Designing a minibinder against a Paenibacillaceae DUF6973 protein

The surface our binder covers is made of several helices and their neighboring loops, with nonpolar side chains in the middle of the patch and acidic ones at its edges. It belongs to a DUF6973 domain-containing protein from Paenibacillaceae, and the binder is a helical miniprotein of 67 residues. All structures and binding effects here are computed, and none has been tested by experiment.

The target sequence: MAVHLQMVEEVEQGLITTDEQAWARMAELAALDLPEPIQPFAAYVGSFLTTVGEMAAAILAVGPIDAYTAKSCADTAFEKAGTSGYTGVEDGKQDAFRHAYWNVLMSRDIGTSQAKKVADIHEDYNPGTALANEMDLWNNSVGRNIWSAYPSSSDDSNNALVTETKSKLNAGLMKYIKNGAIVWTNA

The starting binder: MTNEEKLKELAQIREVIKKAKEEEPGNYVLAFLLVPLSKLEKYVKEGGNKDKEVKKEIESLKKFIKQ

At the outset, the binder's second helix lies across target Trp23, Met26, Ala30 and Val52, while its third runs from target Phe41 past Thr51 to Asp124. We compare each variant with the parent, the best design up to that point.

1. We begin with Y43R, L61Q and K63I. Binder Tyr43 rests on target Phe41, Leu61 on target Val52, and Lys63 lies against target Tyr125 while forming a salt bridge with Asp124. With these substitutions, the binder is predicted to hold the target far less firmly. No reliable pose emerges. Making two nonpolar contacts polar while removing a charge pair may be too much, though we cannot divide the blame.

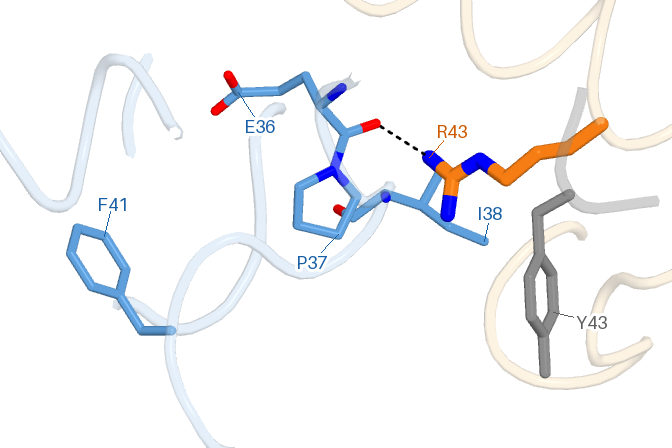
Y43R near target Glu36, Ile38 and Phe41, with the old side chain in gray, the new one in orange and target residues in blue. Each close-up shows one of several predicted models, with close polar atoms joined by dashes; some don't hold up in repeat predictions, and the text doesn't count them.

2. Next come K63E and F64W. Binder Lys63 pairs with target Asp124, and Phe64 covers target Gly53, Ala56, Ala57 and Leu60. In the prediction, the pair hurts binding. The model cannot place this variant with confidence, but glutamate would plausibly repel Asp124, and tryptophan may be too large for the phenylalanine's site.

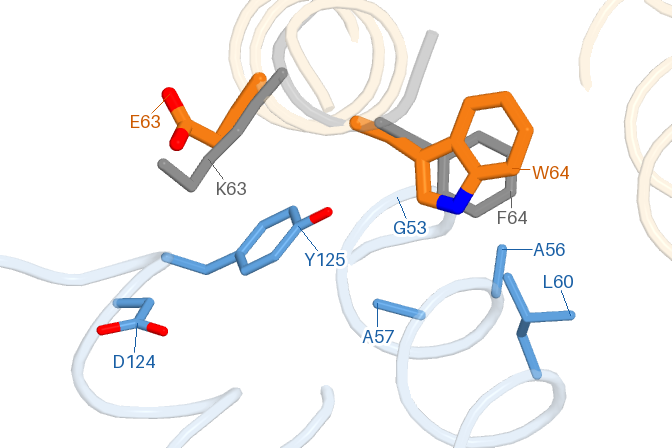
K63E and F64W with target Ala56, Ala57, Leu60, Asp124 and Tyr125.

3. Now take Y28I, Y43D and K56G. Binder Tyr28 touches target Trp23, Tyr43 touches target Phe41, and Lys56 meets target Thr51 and hydrogen-bonds to Asn126. With these in place, the binder is expected to underperform the parent. Ile28 keeps Trp23 and adds target Ala27, but Asp43 sits near the like charge of target Glu36, and Gly56 only grazes Thr51. Binder Leu40 and Glu53 also leave Phe41, so repulsion and lost packing are both likely contributors.

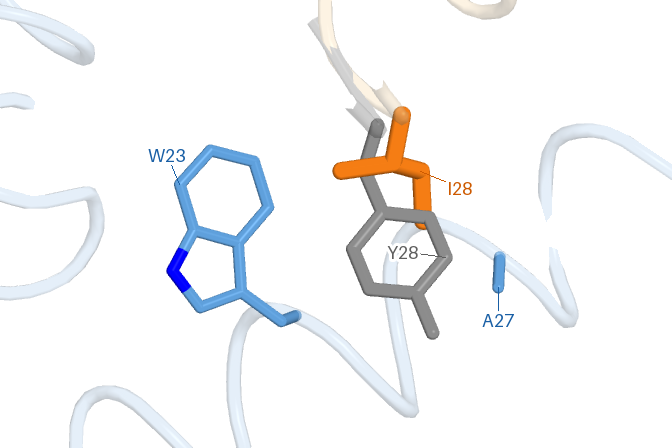
Y28I beside target Trp23 and Ala27.

4. Consider E53D, K56P and S60A, all in the third helix. Binder Glu53 lies on target Phe41 and Ala42, Lys56 reaches target Thr51 and Asn126, and Ser60 hydrogen-bonds to target Thr51 and the backbone of Gly53. The computed change in binding is a large decrease, with no dependable pose. Proline may disrupt the helix, and alanine lacks serine's hydroxyl for hydrogen bonding.

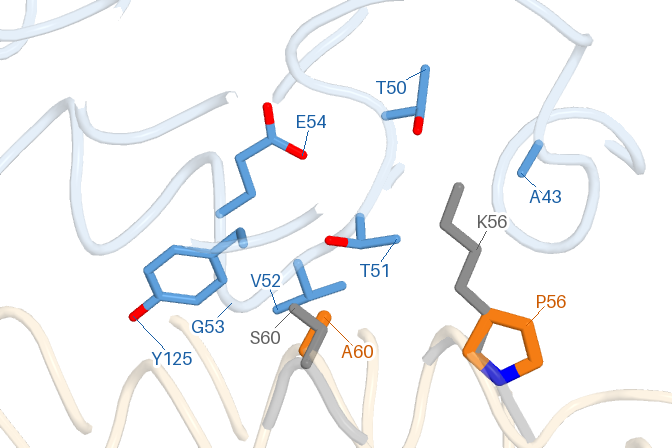
K56P and S60A, overlaid on the parent's pose, near target Thr51, Gly53 and Tyr125.

5. We turn to K39E, L40Q and Y43V. Binder Lys39 forms a salt bridge with target Asp33 and a hydrogen bond to the backbone of Leu34, while binder Leu40 and Tyr43 touch target Phe41. Under these substitutions, the modeled interface becomes neither stronger nor weaker, and we keep the parent. Gln40 makes only glancing contact and Val43 none that lasts. However, Glu39 hydrogen-bonds to the backbone of target Met1, and binder Lys42 pairs with target Glu36, which may offset the losses.

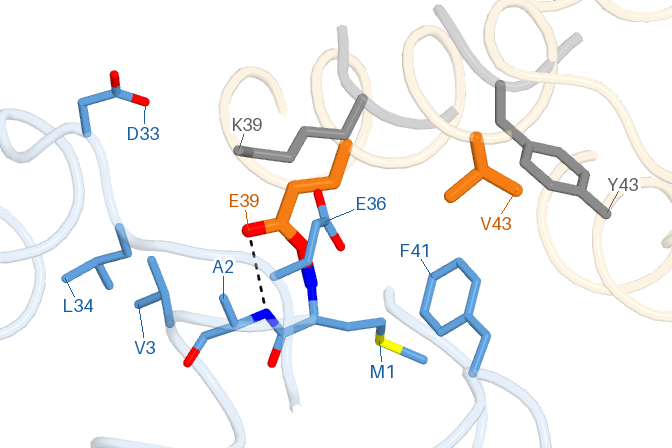
K39E and Y43V with target Met1, Asp33, Glu36 and Phe41.

6. Here we have L40D, Y43A and F64Y. Binder Leu40 and Tyr43 share target Phe41, and Phe64 sits on the patch around target Ala57. Versus the parent, this variant is predicted to be a much weaker binder, and its placement is uncertain. Since positions 40 and 43 tolerated change in variant 5, suspicion falls on the new aspartate's charge or on a tyrosine hydroxyl in a nonpolar site.

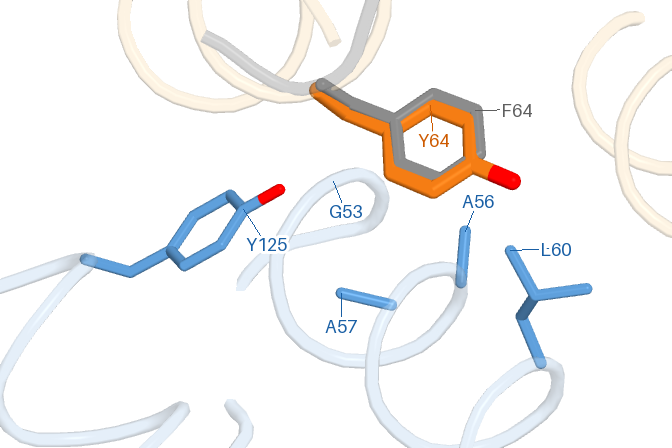
F64Y against target Gly53, Ala56, Ala57 and Leu60.

7. P36M changes a proline in the binder's second helix that touches target Val52. With methionine there, the binder is predicted to hold the target far more firmly, and this becomes the parent. Met36 keeps Val52 and extends to target Met1 and Val3, while binder Leu33 gains target Ala56, though Lys39 loses its backbone hydrogen bond. The long, flexible side chain probably fills space that proline leaves open, and removing proline may also steady the helix.

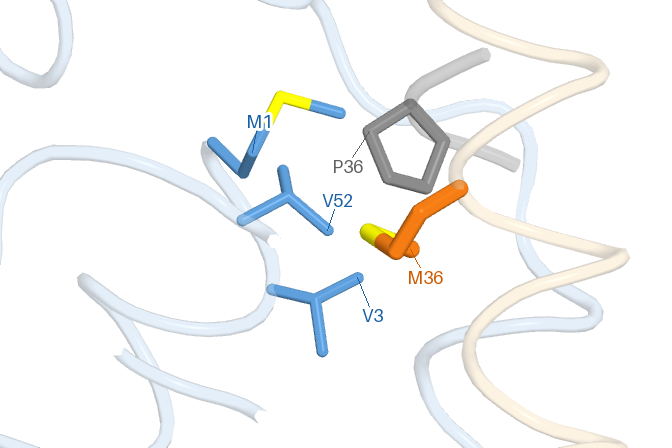
P36M among target Met1, Val3 and Val52.

8. Then come V35L, E57D and L61M. Binder Val35 touches target Ala30, Glu57 meets target Thr51 and the backbone of Val52, and Leu61 lies on that same valine. The calculation says the set helps binding, so all three go forward. Leu35 and Met61 keep their partners, while Asp57 hydrogen-bonds to the backbone of target Phe41, Ala42 and Val52. The pose also shifts, moving binder Phe32 from target Val3 and Ala30 toward Met55 and Ala56. The gain may reflect this reseating as much as any one side chain.

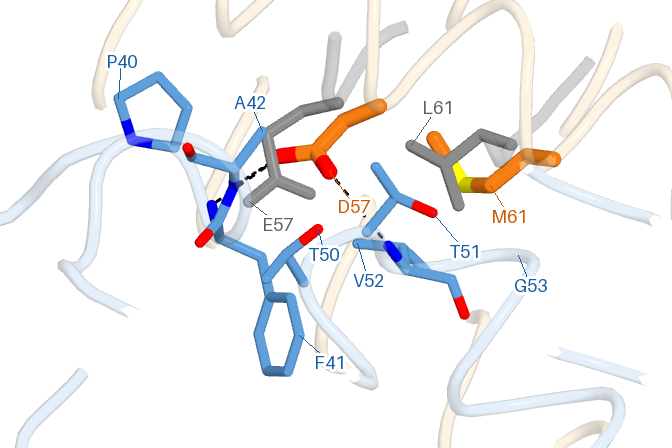
E57D and L61M near target Phe41, Ala42, Thr51 and Val52.

9. Our next substitutions are Y28F, L33V and S60K. Binder Tyr28 touches target Trp23, Leu33 touches target Ala56, and Ser60 hydrogen-bonds to target Thr51 and Gly53. With these in place, the binder is expected to fall far short of the parent. It adopts a different pose, with Phe28 among target Met26, Val52 and Ile59, Val33 on target Pro64, and Lys60 paired with target Asp66. Perhaps lysine cannot fit where serine sat, and the new contacts do not replace the old arrangement.

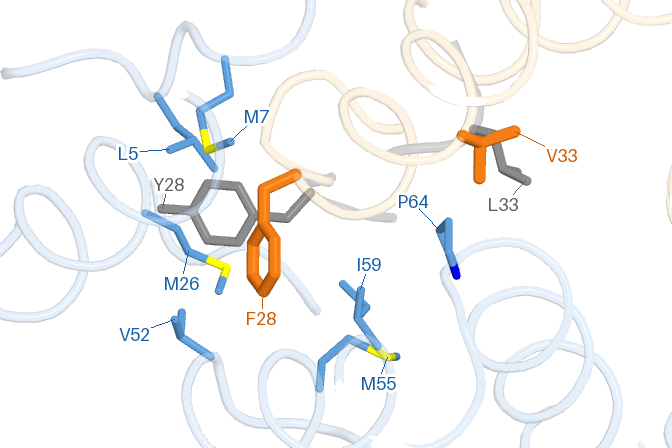
Y28F and L33V, with the parent overlaid on the variant's pose, near target Met26, Val52, Ile59 and Pro64.

10. Now we try M36Q, K56R and F64D. In this parent, binder Met36 touches target His4 and Val52, Lys56 touches target Ala42, and Phe64 covers target Ala56, Ala57 and Leu60. Predicted binding drops sharply, and the model finds no convincing pose. Two nonpolar side chains have become polar, and aspartate seems especially ill suited to a patch of alanine and leucine.

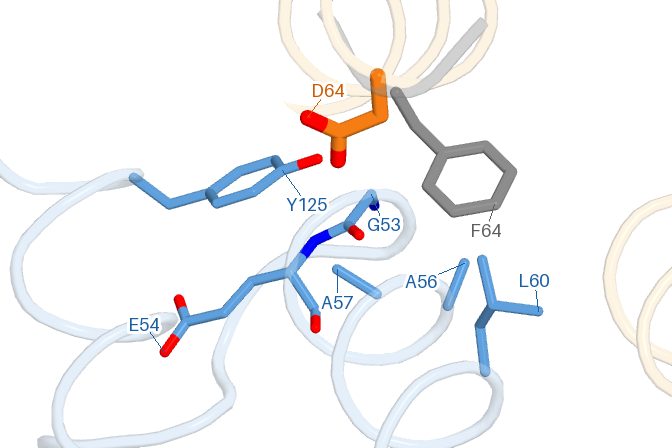
F64D, overlaid on the parent's pose, beside target Ala56, Ala57 and Leu60.

11. K50Y alters a binder loop residue that hydrogen-bonds to target Gln39 and touches Pro40. Under this substitution, the computed interface stays about as strong, and the parent stands. Tyr50 preserves both contacts and adds packing on Gln39, while binder Asp57 loses its packing on target Ala42. The ring seems to do much the same job as the lysine.

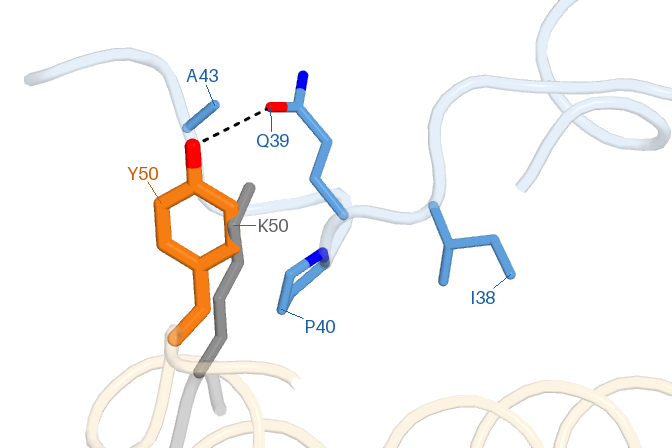
K50Y next to target Gln39 and Pro40.

12. Take Y28K and D57E. Binder Tyr28 rests on target Trp23, and Asp57 bonds to the backbone of target Phe41, Ala42 and Val52. Versus the parent, this variant is probably the stronger binder in the model, and it becomes the new parent. Lys28 still lies on Trp23, and Glu57 keeps the Val52 bond while reaching target Tyr44 and Thr51. Binder Ile-free position 29, a valine, regains Trp23, and Phe32 and Met36 regain target Val3. Position 57 has now changed in both directions within favorable sets, so neither acid is clearly preferred.

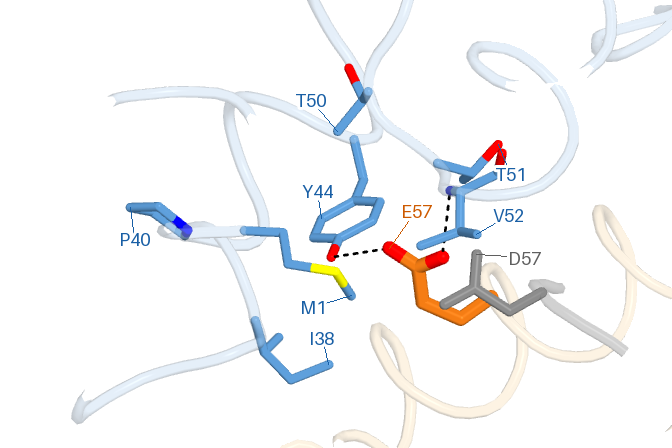
D57E with target Tyr44, Thr51 and Val52.

13. Next are V29I, F32Y and M61L. Binder Val29 touches target Trp23, Ala56 and Leu60, Phe32 touches target Val3, His4 and Met26, and Met61 touches target Val52. With these substitutions, the binder is predicted to grip more firmly, and we carry all three forward. Ile29 and Leu61 keep the same partners, Tyr32 trades His4 for target Ala30, and binder Met36 also reaches Ala30. Snugger packing is a reasonable explanation, though no substitution is tested alone.

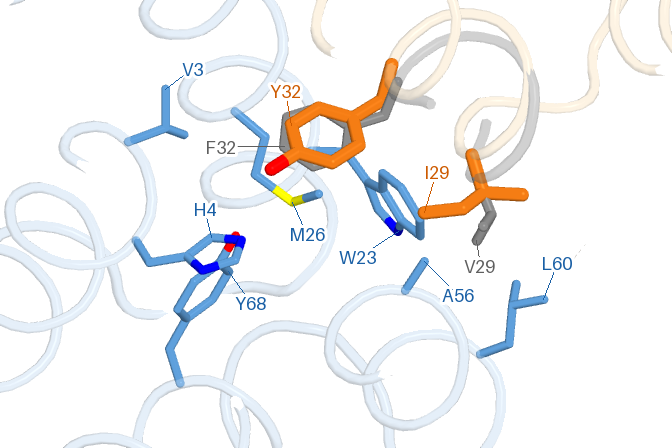
V29I and F32Y among target Val3, Trp23, Met26, Ala56 and Leu60.

14. L40A shortens a binder leucine that now touches target Met1. In the prediction, it hurts binding. Ala40 has no lasting contact, binder Tyr43 and Lys50 lose target Ile38, and binder Glu53 loses target Tyr44, although Tyr32 gains a hydrogen bond to target His4. Glutamine was tolerated here in variant 5, in a different setting, so side-chain length may matter more than leucine itself.

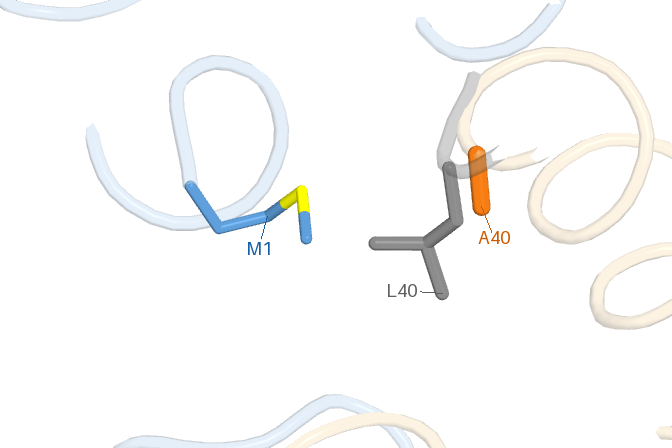
L40A beside target Met1.

15. K50R returns to the binder's loop, where Lys50 now touches target Ile38. With arginine in place, the binder is expected to match the parent, which we keep. Arg50 spreads across target Ile38, Gln39 and Pro40, and binder Glu53 also gains Pro40. As with tyrosine, extra contact at this edge appears to buy little.

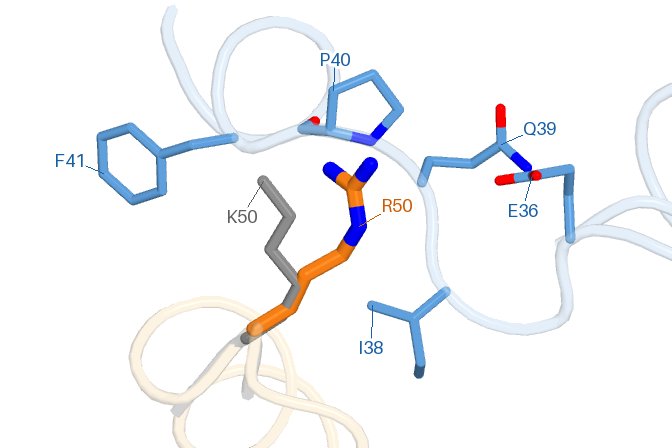
K50R along target Ile38, Gln39 and Pro40.

16. Consider K28E and I29V. Both binder residues touch target Trp23, and Ile29 also reaches target Ala56 and Leu60. The computed result is a large decrease in binding. Glu28 hydrogen-bonds to Trp23, but Val29 loses Ala56, binder Tyr32 exchanges packing on target Val3 and Ala30 for a bond to His4, and Met36 loses Ala30. The central packing seems to loosen. Valine served in earlier parents, so the new negative charge may contribute, though the two effects are not separated.

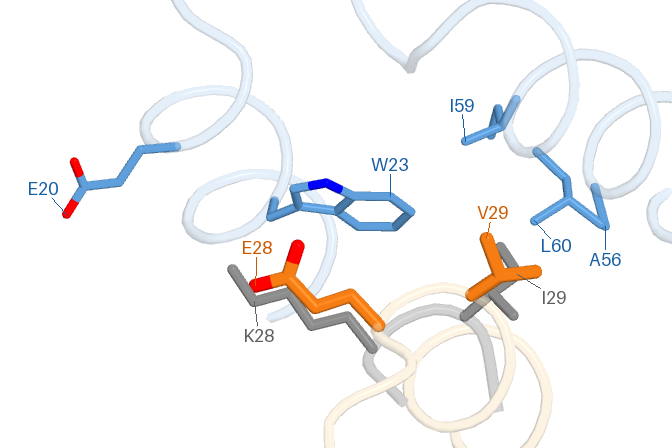
K28E and I29V near target Glu20, Trp23, Ala56 and Leu60.

17. L33F enlarges a binder residue that sits on target Ala56. Under this substitution, the modeled interface becomes much weaker. Phe33 keeps Ala56 and adds target Val52, and new hydrogen bonds form to target His4 and Asn126. However, binder Met36 loses target Ala30, and Glu53 loses its hold on target Phe41. The ring probably wedges into a space suited to leucine and displaces other contacts.

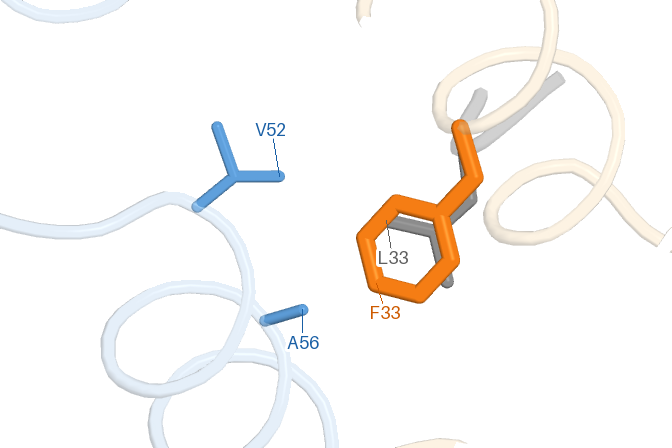
L33F against target Val52 and Ala56.

The best design is therefore variant 13, predicted to bind far better than the start, with a confidently modeled interface. It carries Y28K, V29I, F32Y, V35L and P36M, while positions 57 and 61 have returned to their original residues.

Its sequence: MTNEEKLKELAQIREVIKKAKEEEPGNKILAYLLLMLSKLEKYVKEGGNKDKEVKKEIESLKKFIKQ

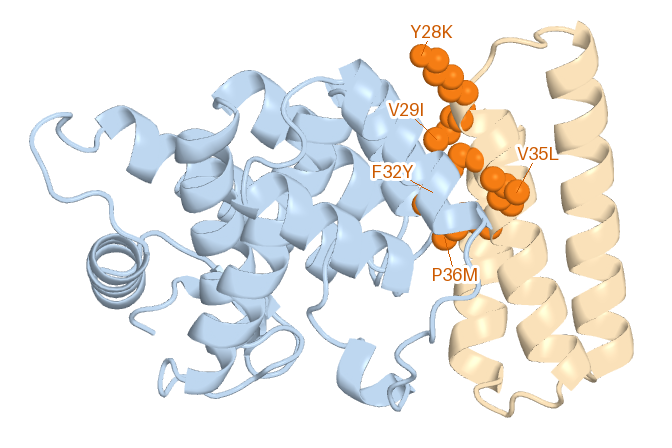
The final complex, with the target in pale blue, the binder in pale orange and side chains that differ from the start as orange spheres.

So what does this target want? The predictions favor a closely fitted nonpolar face on the binder's second helix. The clearest case is methionine at 36, reaching target Met1, Val3, Ala30 and Val52. Around it sit Ile29 on target Trp23, an aromatic residue at 32 on target Met26, and leucines at 33, 35 and 40.

On the third helix, the predictions favor an acid at 57 and serine at 60 for hydrogen bonds along target Thr51 to Gly53, and leucine or methionine at 61. They also favor keeping Lys63 opposite target Asp124 and Phe64 over target Ala56, Ala57 and Leu60, though this evidence comes from combined substitutions. Binder position 50 accepts lysine, arginine or tyrosine.

The clearest things to avoid are phenylalanine at 33 and alanine at 40. Grouped changes also warn against proline within the contact helices, polar replacements at 36 or 64, and acids at 28, 43 or 63. Throughout, an added contact seems worthwhile only when the rest of the interface still fits.